# Tuning a nanobody against a Halorientalis DUF7344 protein

The starting design was a nanobody whose three binding loops, the CDRs, rested against a largely helical, acidic face of a DUF7344 domain-containing protein from Halorientalis. All structures and outcomes here were computed, and none was confirmed by experiment.

Target sequence: MTPREYESDGRGLDSTADPSFDRWLELLAHRDRRLVLSTLAENGDERIPVSVLSDEVARERGDDVNPEAVLIDLHHVHLPKLSREDIIEYDPEESLVTYRGHDGLERCLRAVQDAAAD

Starting nanobody: QVQLQESGGGLVQAGGSLRLSCATSTHISSRDIMAWFRQAPGKEREFVAVLHVSSGYIDYANSVKNRFTISRDNAKNTVYLQMNSLKPEDTAVYYCAAGVRAGRLYKASGYDNWGQGTQVTVSS

Folding the sequences together gives this model.
């Protein structure tokens, strides 16, 4: 494989822009994942409990949203998906998350949040 | 906006105990994140303890773990910091802080509301 295939589009982004963009769109396609990512990006590199994340997601979605149901979905669906993409370090036994981040994903997240502003 | 008022500071000998109180102007909501920070002269405010009300999550700075306990009394709209086995290095102005976002639990920049502080001085 040659670097030229990679650069033929004249991109100003890093070397993974094309495959990364599709992956980021997949990650950003769910409101709860966007809320989790926003919270994590603000938290920085400190560990944060999954229960705090579920509570924040429930709070942002509305007063009638059950944080325990959100917690279950975070553990079973959202956090594993984010961990597989190396966006977070997820410790299910301790129920802790550390944000690894990615500048490209965060730029996309801000753009999506601006478009969905509510 | 919630207003915070600390009390309970003072002079105490090493090995002694103090209990700080943080009275809030409104009910402590399930959404609230309450924290204690402290600031020694010439230093930045440093994290001491945090309580995330709705989840019940509590954490402490390593330097105070097992000596300090954060708690709350909703009936009195008050958060407490019980400080046992005090050391001279615990000497600082102690601040109560409140926020509603889960980001930056351990950083002063994550908190929008602050009390004026209460002085704790631990003599040898």
């Amino acid at each position: 494989m040659t670097p030229r295939e990679y650069e033929s589009d004249g991109r100003g982004l890093d070397s993974t822009a094309d495959p990364s963009f599709d992956r980021w769109l997949e990650l950003l396609a769910h409101r709860d994942r966007r809320l989790v990512l926003s919270t994590l990006a603000e938290n920085g590199d400190e560990r944060i409990p999954v229960s705090v994340l579920s509570d924040e997601v429930a709070r942002e979605r509305g007063d009638d949203v059950n944080p325990e149901a959100v917690l279950i979905d975070l553990h079973h669906v959202h956090l594993p998906k984010l961990s597989r993409e190396d966006i977070i370090e997820y410790d299910p036994e301790e129920s802790l998350v550390t944000y690894r981040g990615h500048d490209g994903l965060e730029r996309c997240l801000r753009a999506v949040q601006d478009a969905a502003a509510d | 906006q919630v207003q915070l008022q600390e009390s309970g500071g003072g002079l105490v000998q090493a090995g002694g105990s103090l209990r700080l109180s943080c009275a809030t102007s409104t009910h402590i909501s399930s959404r609230d994140i309450m924290a204690w920070f402290r600031q020694a002269p010439g230093k930045e405010r440093e994290f001491v303890a945090v309580l995330h009300v709705s989840s019940g999550y509590i954490d402490y700075a390593n330097s105070v773990k097992n000596r300090f306990t954060i708690s709350r009394d909703n009936a009195k709209n008050t958060v407490y910091l019980q400080m046992n086995s005090l050391k001279p290095e615990d000497t600082a102005v102690y601040y109560c802080a409140a926020g509603v976002r889960a980001g930056r639990l351990y950083k002063a920049s994550g908190y929008d509301n602050w009390g004026q502080g209460t002085q704790v001085t631990v003599s040898s």

Numbering runs sequentially along each chain, without an antibody scheme. In CDR1, R31 lay against target R59. In CDR2, H52, S54 and Y57 covered target P49, V52 and D55. CDR3 reached target E42, E46 and E56, with its R101 forming a salt bridge to E42. Each variant was built on, and compared with, the best design so far, called the parent.

## R31L/G103D

R31 leaned on target R59, and G103 in CDR3 grazed target T39, E42 and N43. The pair seemed to hurt predicted binding badly. No reliable pose emerged. Aspartate may have repelled target E42, though either mutation could have been responsible.

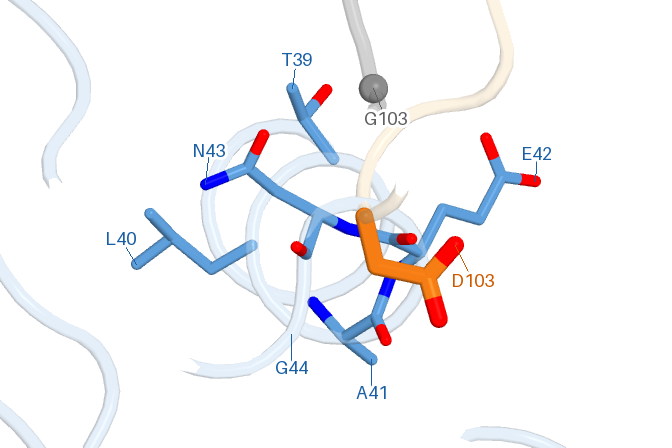
G103D overlaid on the parent's pose, with the old residue gray, the new one orange and target residues, including T39, E42 and N43, blue. The close-ups each come from a single predicted structure, whose polar contacts are dashed; some don't hold up in repeat predictions, and the text doesn't count them.

## R31K/Y57W

R31 faced a like charge in target R59, while Y57 rested on target P49 and V52. The modelled grip tightened, and this variant became the parent. K31 made no steady contact, W57 covered the same patch, and the binder backbone at G103 and L105 gained hydrogen bonds to target N43. A broader ring, eased repulsion or both may have helped.

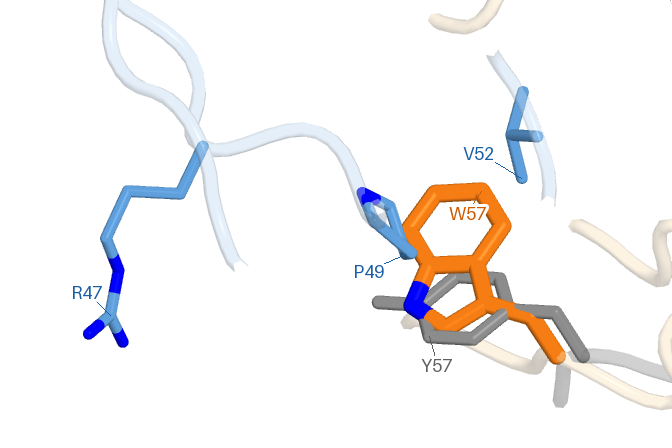
Y57W beside target R47, P49 and V52.

## W57R/Y106L

W57 covered target P49 and V52, and Y106 in CDR3 lay against target E46. Compared with the parent, the variant showed a large loss of predicted affinity. It had no dependable pose, perhaps because two aromatic contacts were removed at once.

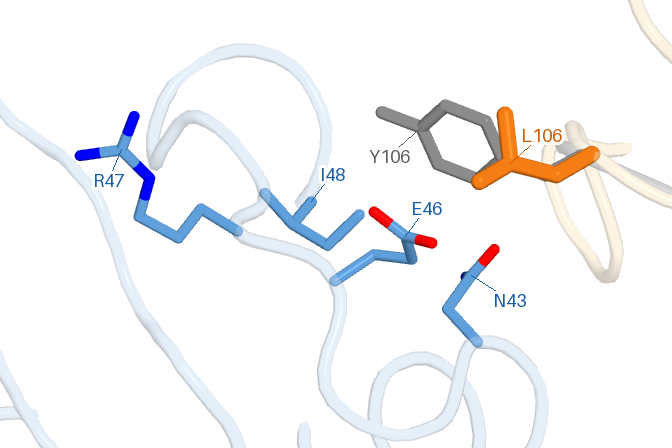
Y106L overlaid on the parent's pose, near target N43, E46 and R47.

## S54D

Binder S54 formed a hydrogen bond with target D55. Checked in silico, aspartate looked like a downgrade. The new residue held no steady contact, plausibly because its negative charge repelled the target's aspartate.

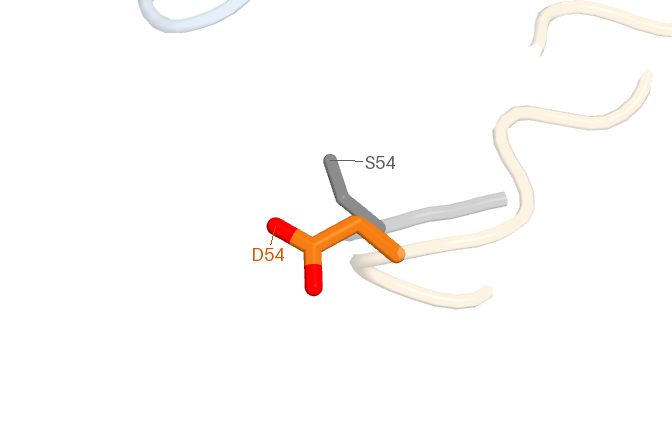
S54D, with the parent overlaid on the variant's pose and no target residue close enough to draw.

## A102S/Y106N

A102 in CDR3 nestled against target E56, its backbone hydrogen-bonding to target N43 and E56, while Y106 touched target E46. Predicted binding went sharply downward. The variant could not be placed with confidence, so its contacts offered no explanation.

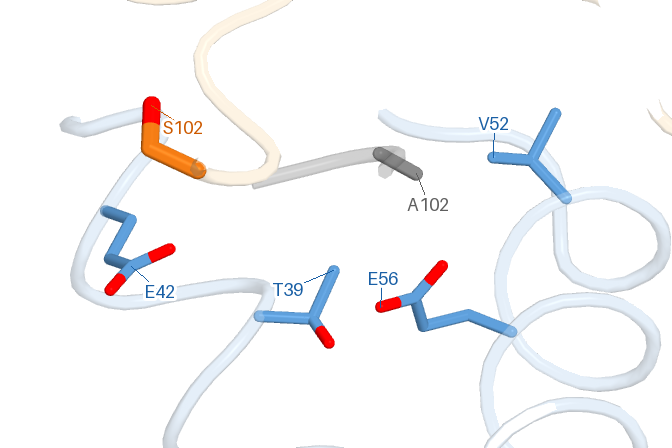
A102S overlaid on the parent's pose, near target T39, E42, V52 and E56.

## G103R

G103 made a backbone hydrogen bond to target N43. Arginine seemed neutral for predicted binding, and the parent stayed. R103 lay against target E42, and binder R104 gained a backbone hydrogen bond to target N43. Apparently a long, positive side chain fitted here without adding much.

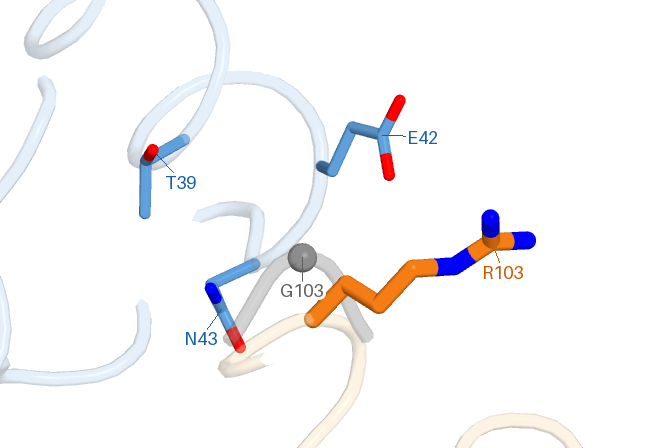
G103R beside target T39, E42 and N43.

## S54A

This mutation removed the hydroxyl of binder S54, the hydrogen-bond partner of target D55. The computed grip tightened, and S54A was carried forward. Alanine only brushed target D55 and R59, but binder S30 and K31 gained backbone hydrogen bonds to that arginine. A small nonpolar residue may have let CDR1 settle closer.

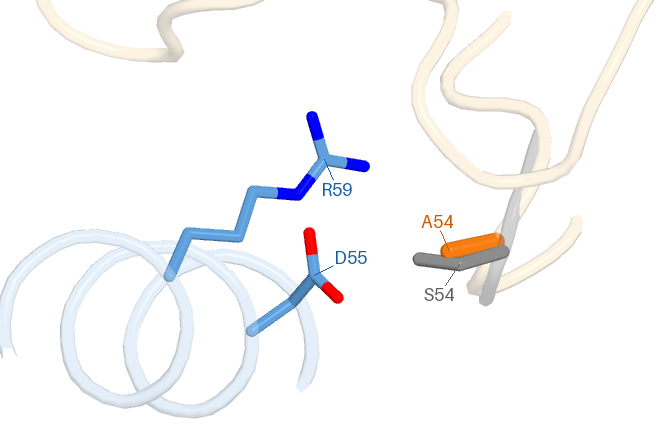
S54A beside target D55 and R59.

## S55D

Binder S55, in CDR2, lightly touched target S51 and V52. Relative to the parent, predicted affinity fell steeply. The aspartate hydrogen-bonded to target S51, and binder R104 gained a salt bridge to target E42. However, binder S30 and V100 lost their backbone bonds to target R59, and H52 traded target D55 for S51. An extra acid near this acidic helix may have displaced more valuable contacts.

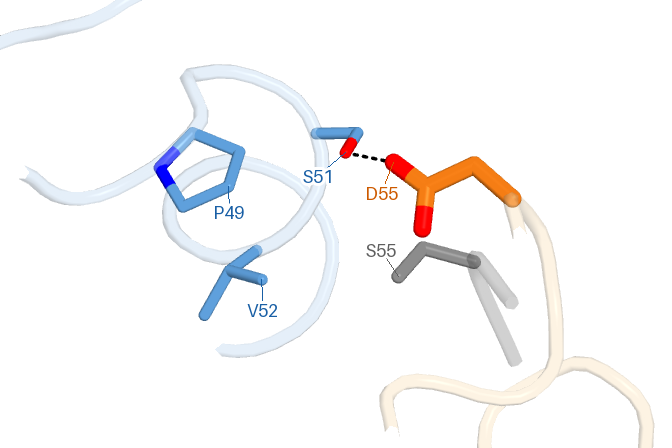
S55D beside target P49, S51 and V52.

## W57F

W57 spread its double ring over target P49 and V52. In silico, phenylalanine looked like a step down. The pose shifted, putting F57 against target R47, P49 and L96. Salt bridges formed to target R47 and E42, but CDR1 lost its backbone bonds to target R59. The smaller ring perhaps anchored the earlier pose less well.

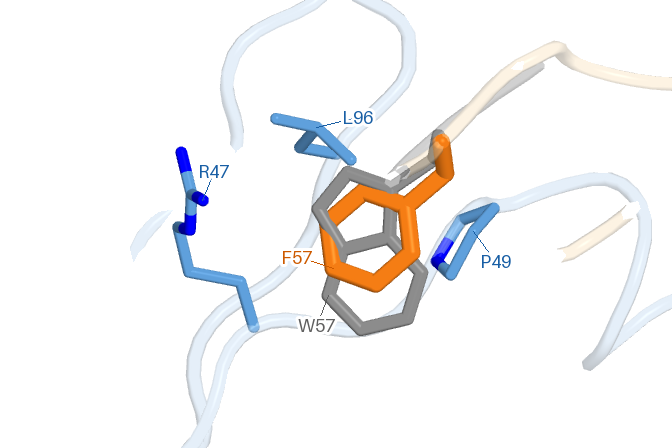
W57F near target R47, P49 and L96, with the parent overlaid on the variant's pose.

## D32Y/V100T

D32 in CDR1 skimmed target R59, to which V100 in CDR3 made a backbone hydrogen bond. Predicted binding moved upward, giving a new parent. Y32 and T100 kept the same contacts, leaving the gain unexplained. Shedding a negative charge against an acidic target was one possibility, but neither mutation was tested alone.

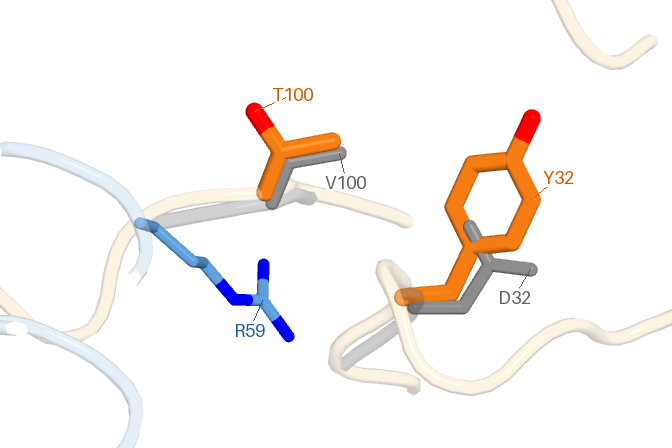
D32Y and V100T beside target R59.

## S55P/G103D

Binder S55 now rested on target S51, and G103 grazed target T39, E42 and N43. Together, the mutations appeared to damage modelled binding severely. No trustworthy pose remained. Proline could have strained CDR2, or aspartate could have repelled target E42.

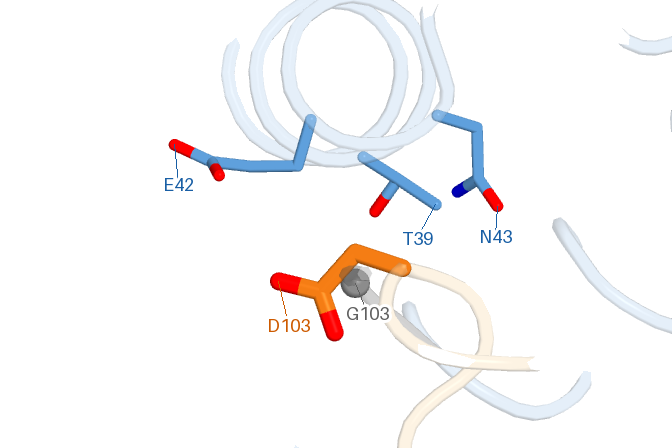
G103D beside target T39, E42 and N43.

## R101Y/L105I

In this parent, R101 formed salt bridges with target E56 and E60, while L105 touched target N43 and bonded to it through the backbone. The predicted grip loosened. Y101 lay against target E42 and E56, I105 kept only the backbone bond, and binder S55 left target S51. Losing the salt bridges was a likely cost, though L105I may have contributed.

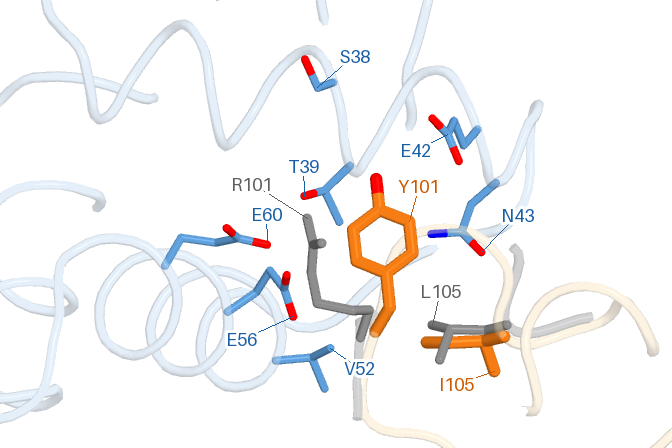
R101Y and L105I among target E42, N43, E56 and E60.

## K31E/R104T

K31 made a backbone hydrogen bond to target R59, and R104 made one to target N43 while leaning on target E42. Against the parent, this binder showed a heavy loss of computed affinity. Its pose was uncertain. Both mutations made the binder more negative, probably a poor match for this surface.

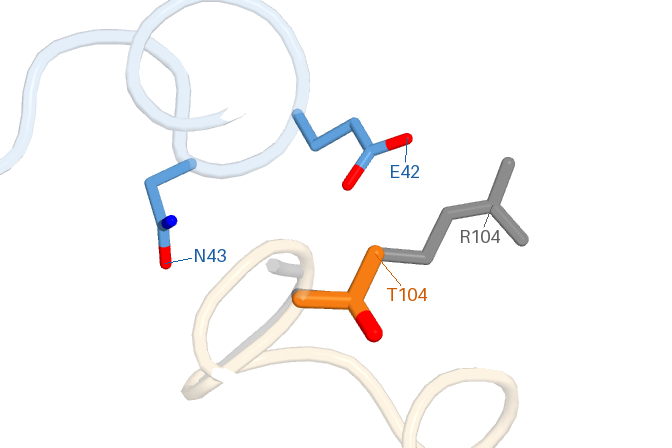
R104T beside target E42 and N43.

## Y32D/W57F

Y32 just reached target R59, and W57 covered target P49 and V52. The computational check pointed to a major downgrade. F57 stayed on its patch, but D32 had no steady contact and binder S30 lost its backbone bond to target R59. W57F alone had cost less, albeit in an earlier parent, suggesting that the restored aspartate added harm.

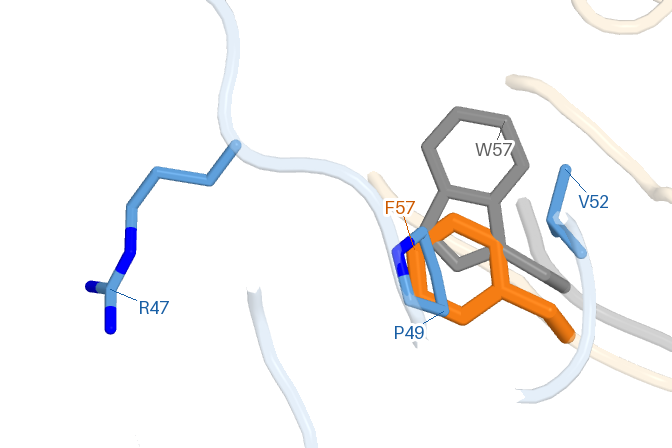
W57F beside target R47, P49 and V52.

## A102K/G103E

A102 sat against target E56, with backbone bonds to it and target N43, while G103 brushed target T39, E42 and N43. Expected binding headed steeply down, and no convincing pose was found. Lysine may have crowded a snug site, and glutamate may have repelled target E42.

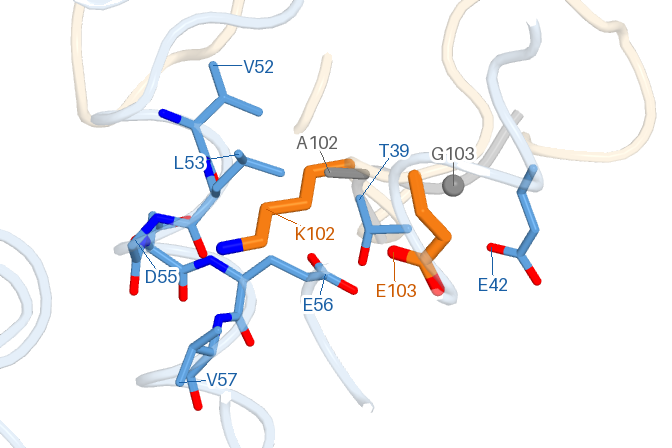
A102K and G103E overlaid on the parent's pose, near target T39, E42, V52 and E56.

## K31N/L105V

K31 and L105 made backbone hydrogen bonds to target R59 and N43, respectively, and the leucine also pressed against its partner. The pair seemed very harmful to predicted binding. Without a reliable pose, the cause stayed unclear, although changing side chains can disturb the loop shapes that backbone bonds require.

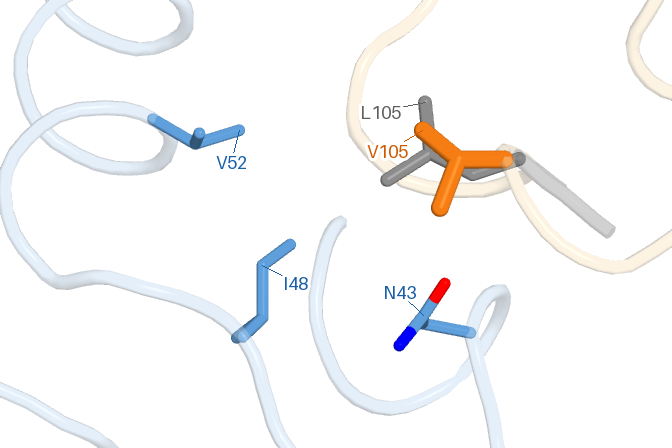
L105V beside target N43, I48 and V52.

## A54V/G103P

A54 now rested on target D55, and G103 skimmed target T39, E42 and N43. The modelled grip slackened greatly. Valine still touched target D55, proline met target E42 and made a backbone bond to target N43, and binder S55 lost target S51. These modest differences did not explain so large a drop.

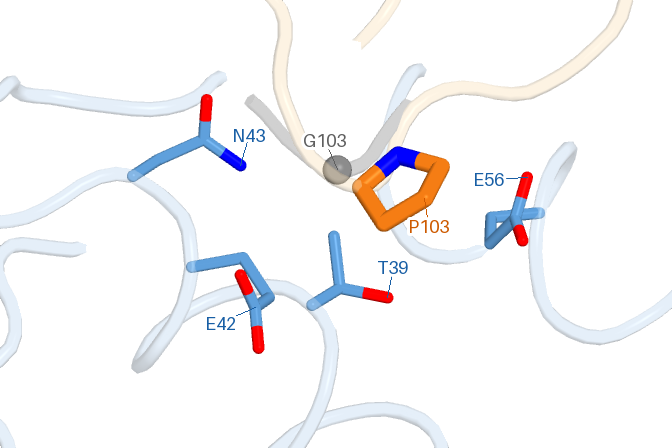
G103P beside target T39, E42, N43 and E56.

## W57M/Y106H

W57 lay over target P49 and V52, and Y106 against target E46. Assessed in silico, the variant looked like a weaker binder. Both replacements kept the same partners, so the contacts gave no clear reason, though smaller side chains may have covered them less fully.

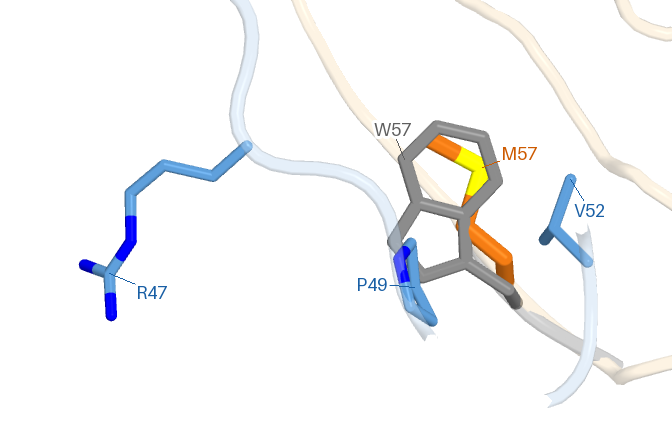
W57M beside target R47, P49 and V52.

## What this target wants from a binder

The best design carried R31K/D32Y/S54A/Y57W/V100T. It had a confidently modelled interface and was predicted to bind far better than the starting nanobody.

Final sequence: QVQLQESGGGLVQAGGSLRLSCATSTHISSKYIMAWFRQAPGKEREFVAVLHVASGWIDYANSVKNRFTISRDNAKNTVYLQMNSLKPEDTAVYYCAAGTRAGRLYKASGYDNWGQGTQVTVSS

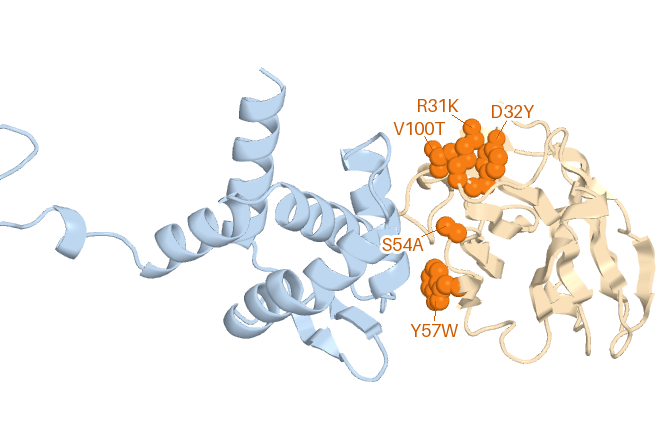
The final complex, with the target pale blue, the binder pale orange and side chains that differ from the start as orange spheres.

In CDR2, the predictions favored a broad aromatic at position 57 over target P49 and V52, with tryptophan beating phenylalanine directly. At position 54, facing target D55, they preferred alanine to serine or aspartate. Binder H52 supplied a hydrogen bond to target D55, and the small S55 rested on target S51.

Elsewhere, much of the favored interface ran through the binder's backbone: S30, K31 and T100 held target R59, while A102, R104 and L105 held target N43. The best design also kept a positive R101 by target E56 and E60, a small A102 against target E56, a positive R104 on target E42 and an aromatic Y106 on target E46. Those side chains were changed only in pairs, so their individual importance remained uncertain. Position 103 accepted glycine or arginine.

Above all, the predictions favored keeping new acids out of the binding loops. Every variant that introduced one fared worse, although only S54D and S55D isolated the effect. They also favored preserving the backbone bonds to target R59, since variants that lost some of them declined even when new salt bridges appeared elsewhere.